Mutational analysis of a minibinder against pullulanase

The target is pullulanase from Bacillaceae, possibly a single domain of it.

Target sequence: MNITDHKLEKVADPFGILEGDRYEYHLFAAVDEDDDLYSAEGFYIRVLYVVTETEKKIAGLFLHNRADDSVLDFELEDDEIELVQEYCDIHLNA

Starting binder sequence: GSNYMKIEVDVVVKKLPKGKKEYYLRVVIEKEGEEPEEYEYTMENKPSKEAQKKALRKVGKKLKYPKETLKLDLKKIDQ

Structure prediction before any mutation:
């Protein structure tokens, strides 16, 4: 799995209901055609990313079909989740 | 003008394919003479009643609304 592009938006919280700063990522990833995640339409990963004074973490992760935004019933492996975590961490500072 | 304001906090459940669910904490603020303001916050887990009360109090504090008039089940604050 290789993350090729992303969109990033800071979640508005004018009342301070949520702890920390929250960001919604859409990560566009490529996989080999023999991967179970592969489809001609592609997918993106919707990530709720939370940053506090002491930690940065994934608080929600959902896979979506790029064509219709429907939620896919796939789960990432631990090493793929670590890749997502590192990607999100690096790009907040860009 | 009137000081009419209605603050609502509740949980919205979006049912997804294969029995999955996505939970949102929803805040709706209605002020006289203005369009309603609506905020949705994606939650990792279903917000508890206590989480909803805490959210209502935070909204009330930010809007400088008296603490005594804020309750979990308030859908409208009448004068």
């Amino acid at each position: 799995m290789n993350i090729t592009d992303h969109k990033l938006e800071k979640v508005a919280d004018p009342f301070g209901i949520l702890e920390g700063d929250r960001y919604e990522y859409h990560l566009f990833a490529a996989v080999d055609e023999d991967d179970d995640l592969y489809s001609a339409e592609g997918f993106y990963i919707r990530v709720l990313y939370v940053v506090t004074e002491t930690e940065k973490k994934i608080a929600g992760l959902f896979l979506h079909n790029r064509a219709d935004d429907s939620v896919l019933d796939f789960e990432l492996e631990d090493d793929e989740i670590e890749l997502v975590q590192e990607y999100c961490d690096i790009h907040l500072n860009a | 003008g009137s000081n009419y304001m209605k603050i609502e906090v509740d949980v919205v459940v979006k049912k997804l394919p294969k029995g999955k669910k996505e939970y949102y904490l929803r805040v709706v603020i209605e002020k006289e003479g203005e369009e309603p303001e609506e905020y949705e916050y994606t939650m990792e887990n279903k917000p508890s009643k206590e989480a909803q009360k805490k959210a209502l109090r935070k909204v009330g504090k930010k809007l400088k609304y008296p603490k005594e008039t804020l309750k979990l089940d308030l859908k409208k604050i009448d004068q």

All structures and binding effects described here are computed, not measured.

The first variant changes the binder by Lys18Arg/Glu22Lys. Loop residue Lys18 forms a salt bridge with target Asp73, while Glu22, in strand 2, pairs with target Arg46 and rests on Phe62. The combination is predicted to be damaging, and the starting design remains the incumbent. No reliable pose emerges. Placing a positive lysine opposite Arg46 is a plausible cause, although neither mutation is isolated.

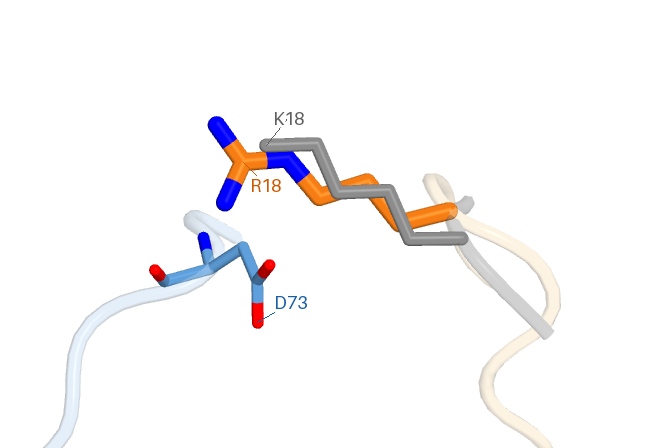
Lys18Arg near target Asp73, overlaid on the earlier pose, with the old side chain gray, the new one orange and target residues blue. In every panel, a dashed line is a polar contact in that particular model; the description keeps to bonds found in a majority of the models.

In Lys31Arg/Met43Phe/Gln52Lys, only loop residue Met43 starts with a steady contact, against target Leu18. This variant is predicted to be severely damaging and is discarded. Its placement is uncertain, so contacts cannot explain the loss, though a rigid ring may fit poorly where flexible methionine sat.

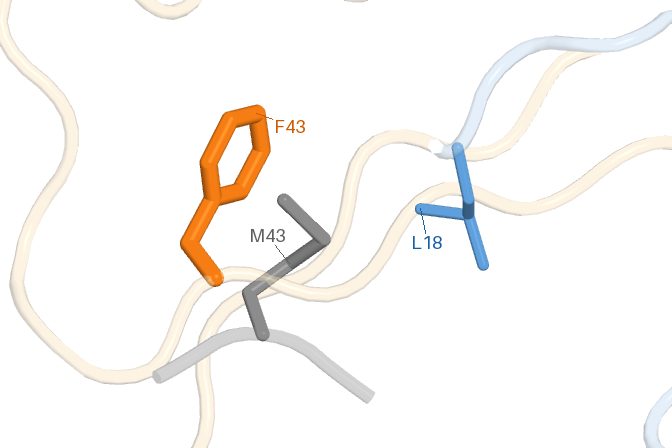
Met43Phe near target Leu18, overlaid on the earlier pose.

Glu22Asn/Val59Pro alters the partner of target Arg46 and a helix residue lying against target Phe15. Heavy damage is predicted, and the incumbent stands. No dependable pose is found. Asparagine cannot form the salt bridge and proline tends to disrupt helices, so either could be responsible.

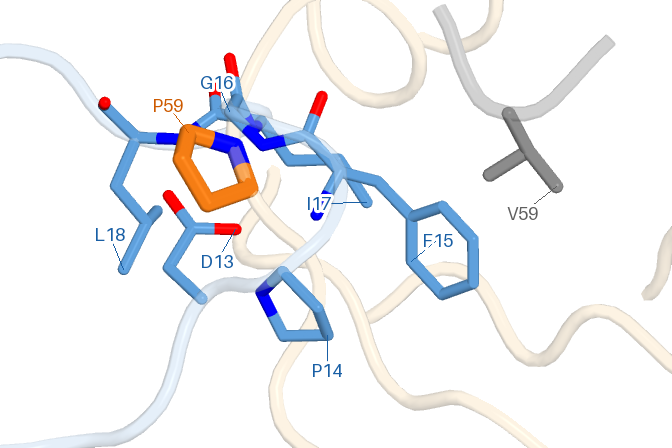
Val59Pro beside target Asp13 through Leu18, overlaid on the earlier pose.

Glu44Leu/Ala55Val/Leu63Gly changes a loop residue touching target Ala59 and helix residues touching target Ile17 and Phe15, respectively. The set is predicted to be damaging and is dropped. The binding mode is unresolved, but both valine and glycine suit a helix less well than the residues they replace.

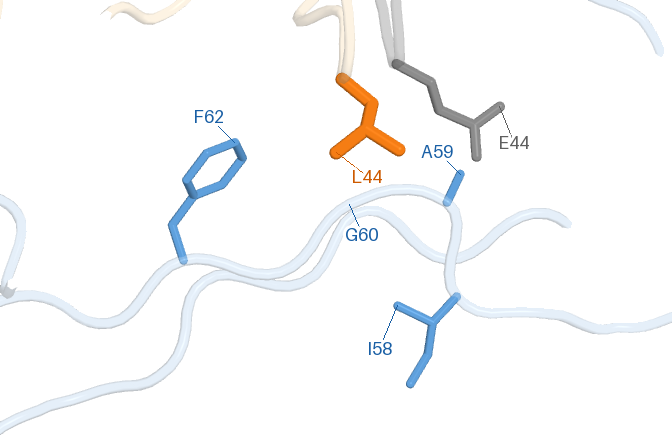
Glu44Leu with target Ile58, Ala59, Gly60 and Phe62.

Ile29Ala/Tyr39Met involves strands 2 and 3, where both original residues contact target Phe15 and Tyr39 also meets Pro14. This pair is predicted to be damaging, so the starting design stays. The model gives no trustworthy pose. Shrinking one side chain and removing the other's ring probably leaves less surface to cradle Phe15.

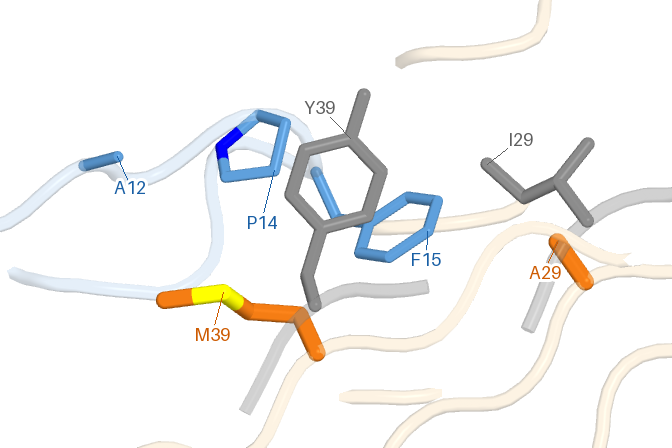
Tyr39Met and Ile29Ala with target Ala12, Pro14 and Phe15.

Lys20Arg/Ala51Phe replaces a strand 2 lysine that grazes target Asp73 and a helix alanine with no steady contact. The variant is predicted to be advantageous and becomes the incumbent. Arg20 hydrogen-bonds to the backbone of target Leu61 and lies against Phe62, while Phe51 and the unchanged Leu25 both reach target Ile17. Added polar anchoring and hydrophobic burial may each contribute.

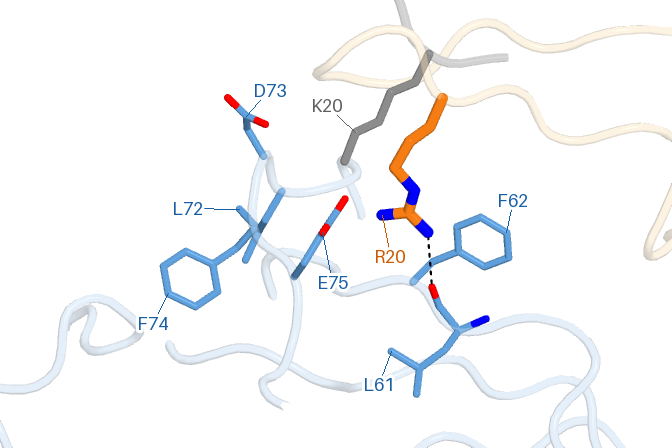
Lys20Arg with target Leu61, Phe62 and Leu72 through Glu75.

Lys18Ala/Ile29Val shortens side chains that contact target Asp73 and Phe15, respectively. Both together are predicted to be tolerated, with no gain to carry forward. Ala18 only brushes Asp73 and Val29 has no steady partner, suggesting that neither original contact is essential in this background.

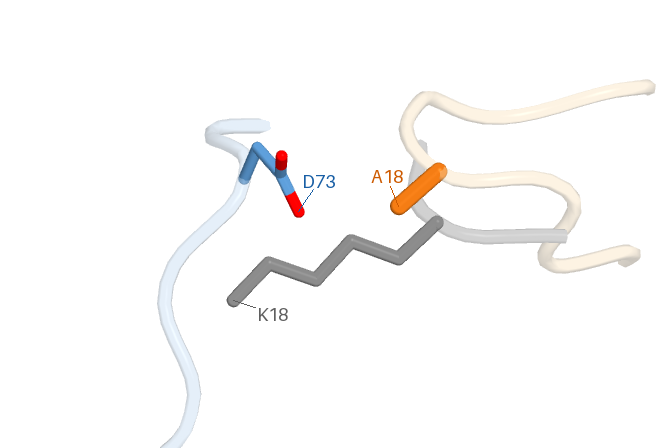
Lys18Ala with target Asp73.

Pro17Glu/Glu22Tyr changes a loop proline resting on target Val71 and Asp73, along with the glutamate that meets Arg46 and Phe62. The predicted effect is neutral, and the incumbent is retained. Glu17 makes little contact, and Tyr22 gives up the salt bridge but covers target Phe62 and Val71. Binder Leu16 shifts from Phe62 to Asp73, Lys18 gains a backbone hydrogen bond to Asp73, and Thr42 reaches Phe62. These gains may offset the lost charge pair.

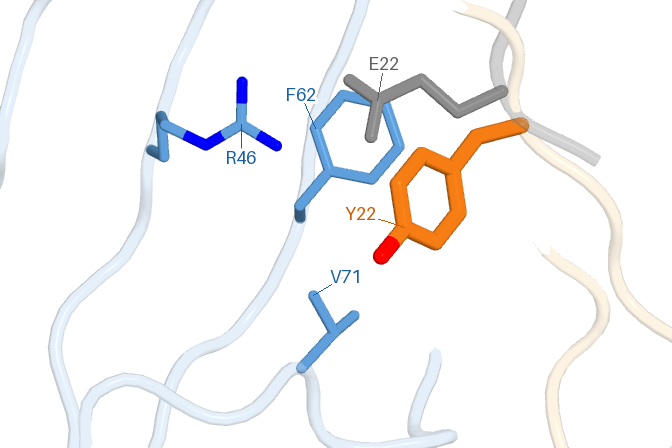
Glu22Tyr with target Arg46, Phe62 and Val71.

Arg20Met/Glu44Pro/Leu63Gln replaces the arginine engaging target Leu61 and Phe62, plus residues touching target Ala59 and Phe15. It is predicted to be damaging and is set aside. Pro44 keeps its contact, but Met20 merely skims Val71 and Asp73, and Gln63 scarcely reaches Phe15. Binder Pro17 and Thr42 also lose target Asp73 and Leu48, respectively. Methionine's inability to donate the hydrogen bond is a likely contributor.

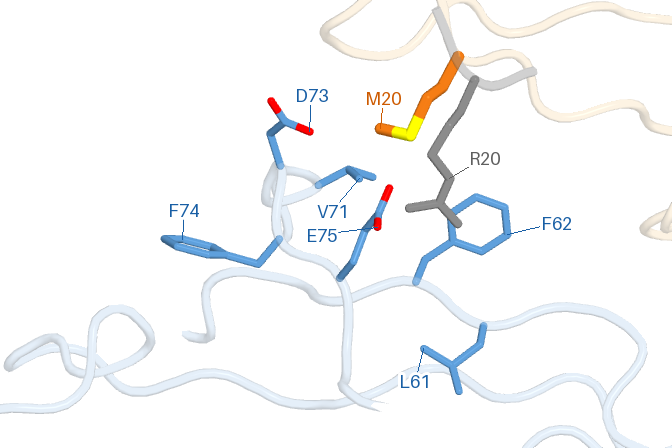
Arg20Met with target Leu61, Phe62, Val71 and Asp73 through Glu75.

In Leu16Tyr/Lys18Arg/Tyr39Trp, the original strand 1 leucine contacts target Phe62 and Val71, the lysine contacts Asp73, and the tyrosine contacts Pro14 and Phe15. The trio is predicted to be advantageous, and all three are adopted. Each keeps its partners and Arg18 adds a salt bridge to Asp73, although binder Pro17 leaves Val71. Larger aromatic faces probably cover the same patches more fully. The result also points toward Glu22Lys as the problem in the first variant.

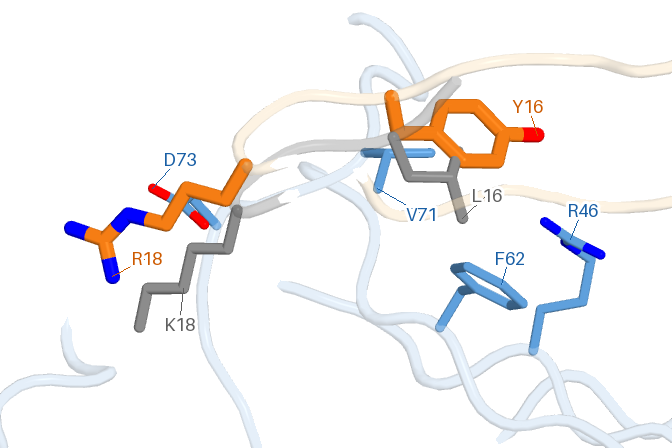
Leu16Tyr and Lys18Arg with target Arg46, Phe62, Val71 and Asp73.

Tyr41His/Leu63Phe changes a strand 3 residue lying on target Asp13, Ile17 and Leu18, and the helix leucine beside target Phe15. The prediction is that this is damaging, leaving the incumbent in place. Phe63 retains Phe15, while His41 touches Val11 and Leu18 but loses Asp13 and Ile17. Binder Trp39 gains Ile17, Leu18 and a hydrogen bond to the Ala12 backbone, apparently without compensating for the smaller, more polar ring at 41.

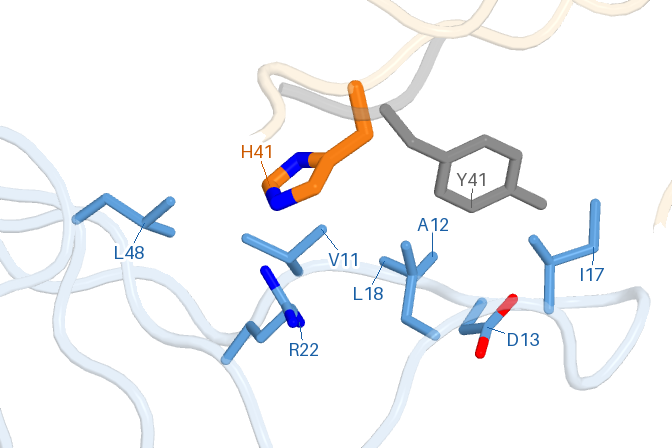
Tyr41His with target Val11, Ala12, Asp13, Ile17, Leu18, Arg22 and Leu48.

Val27Phe/Trp39Tyr/Lys62Leu alters a strand 2 valine at the fringe of target Ile17, the tryptophan on Pro14 and Phe15, and a helix lysine on Phe15. This set is predicted to be strongly damaging and is rejected. Tyr39 and Leu62 keep those partners, and binder Tyr41 gains Pro14. Phe27 now presses on Ile17, but binder Leu25 and Phe51 both lose it, so the added bulk may displace useful neighbors.

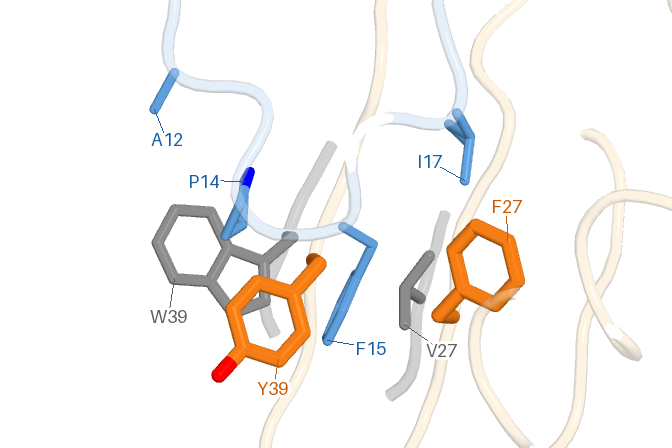
Trp39Tyr and Val27Phe with target Ala12, Pro14, Phe15 and Ile17.

Pro17Ala/Tyr41Leu/Leu63Met changes a proline hardly touching target Asp73, the tyrosine on Asp13, Ile17 and Leu18, and the leucine on Phe15. A damaging effect is predicted, and nothing is kept. Ala17 contacts Asp73 and Met63 holds Phe15, but Leu41 loses Asp13, and a salt bridge from binder Glu44 to target Arg22 disappears. As with histidine, a smaller residue at 41 may underfill the site.

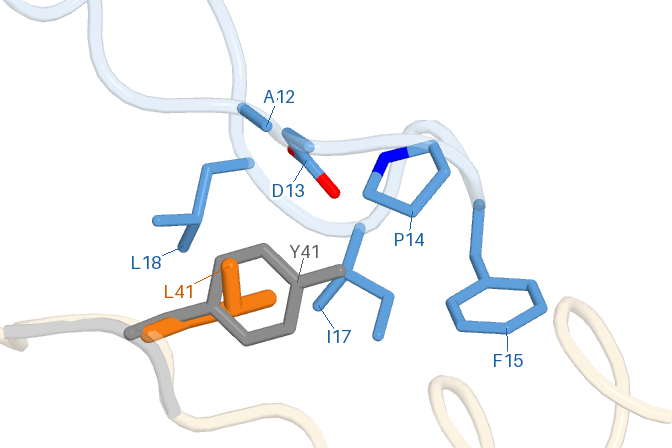
Tyr41Leu with target Ala12 through Phe15, Ile17 and Leu18.

Thr42Gln/Lys54His replaces a strand 3 threonine against target Leu48 and a helix lysine lacking steady contact. The pair is predicted to be advantageous, giving a new incumbent. Gln42 keeps Leu48 and hydrogen-bonds to target Arg46, while His54 bonds to the Ile17 backbone. Binder Lys58 trades its hydrogen bond to Gly16 for packing on Gly16 and Ile17, and Glu44 loses its bridge to Arg22. The new polar contacts plausibly outweigh these losses.

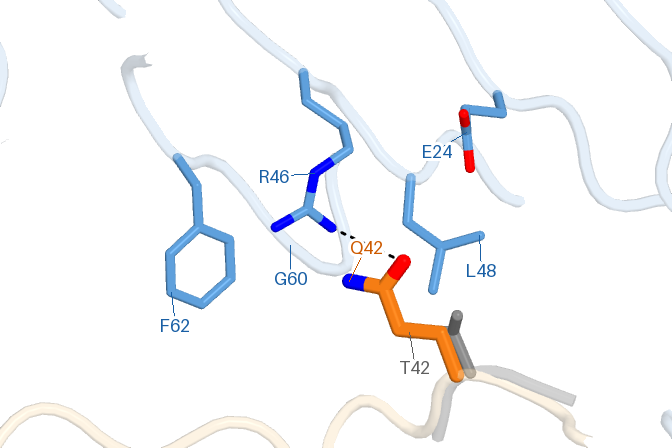
Thr42Gln with target Glu24, Arg46, Leu48, Gly60 and Phe62.

Glu8Asp/Lys62Tyr combines a strand 1 position without steady contact and the helix lysine on target Phe15. It is predicted to be tolerated but does not displace the incumbent. Asp8 stays unengaged, and Tyr62 spans Pro14 and Phe15. Binder Trp39 and Tyr41 pick up target Ala12 and Val11, respectively, while Leu63 loses Phe15, so packing seems to be redistributed without net benefit.

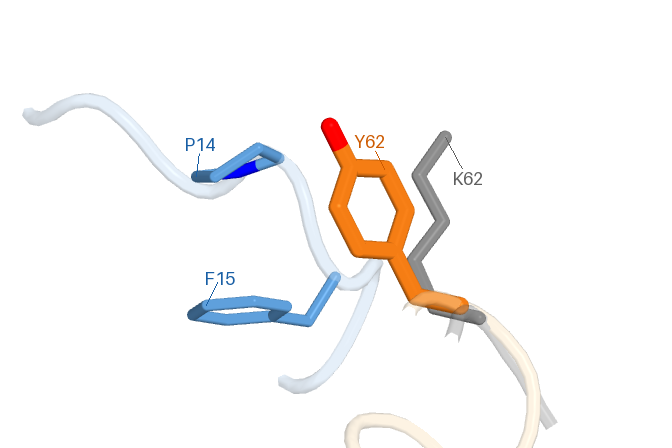
Lys62Tyr with target Pro14 and Phe15.

Tyr41Trp/Lys62Tyr/Tyr65Met changes the tyrosine on target Asp13, Ile17 and Leu18, the lysine on Phe15, and a loop residue with no steady partner. This variant is predicted to be advantageous and takes over as incumbent. Trp41 covers Phe15, Ile17 and Leu18 and hydrogen-bonds to the Ala12 backbone. Tyr62 again spans Pro14 and Phe15 as binder Leu63 disengages, and Met65 makes no steady contact. Since Lys62Tyr brought no gain in the preceding variant, the broad indole at 41 is the likeliest source of improvement, though it is not tested alone.

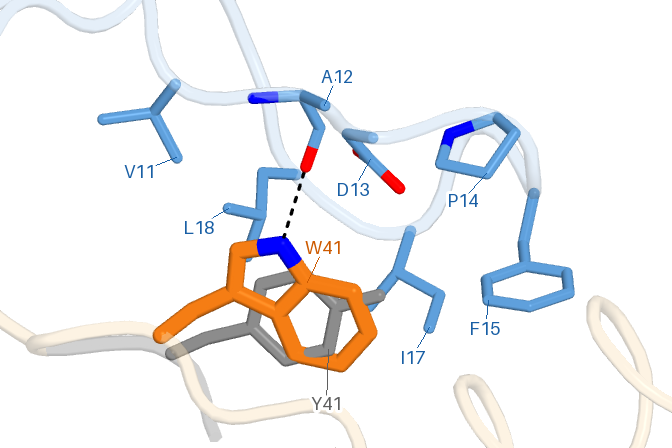
Tyr41Trp with target Val11 through Phe15, Ile17 and Leu18.

This variant is the best overall, with a confidently modelled interface and far better predicted binding than the start. It carries Leu16Tyr/Lys18Arg/Lys20Arg/Tyr39Trp/Tyr41Trp/Thr42Gln/Ala51Phe/Lys54His/Lys62Tyr/Tyr65Met.

Final binder sequence: GSNYMKIEVDVVVKKYPRGRKEYYLRVVIEKEGEEPEEWEWQMENKPSKEFQKHALRKVGKYLKMPKETLKLDLKKIDQ

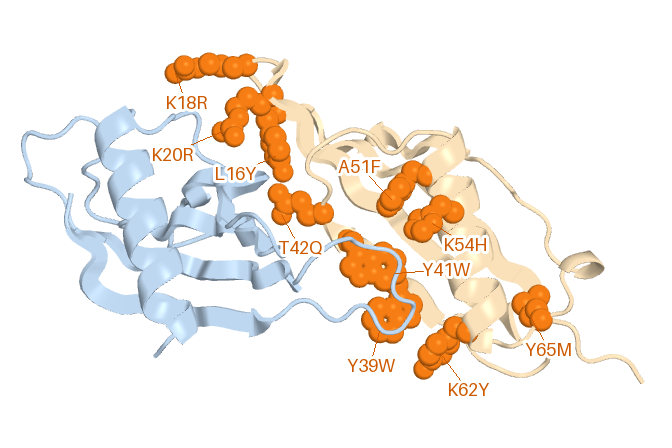
The final complex, with the target pale blue, the binder pale orange and side chains that differ from the start as orange spheres.

The predictions favor broad hydrophobic coverage of the target loop containing Pro14, Phe15, Ile17 and Leu18. Large aromatics at binder positions 39, 41 and 51 supply it, supported by Met43, Ala55, Val59 and Tyr62, while Trp41 and His54 bond to the loop's backbone. Around target Phe62 and Val71, they favor an aromatic at binder position 16 and a rim of polar partners: Arg20 for the Leu61 backbone, Arg18 for Asp73, and Glu22 and Gln42 for Arg46. Binder Glu44 also pairs with target Arg22 in the final model. Alanine at 18, valine at 29 and tyrosine at 22 appear tolerated.

Because every variant combines mutations, the cautions are inferences. The predictions disfavor smaller residues at 41, loss of the ring at 39 or the hydrogen-bond donor at 20, lysine or asparagine at 22, bulky rings at 27 or 43, and proline or glycine in the helix facing target Phe15.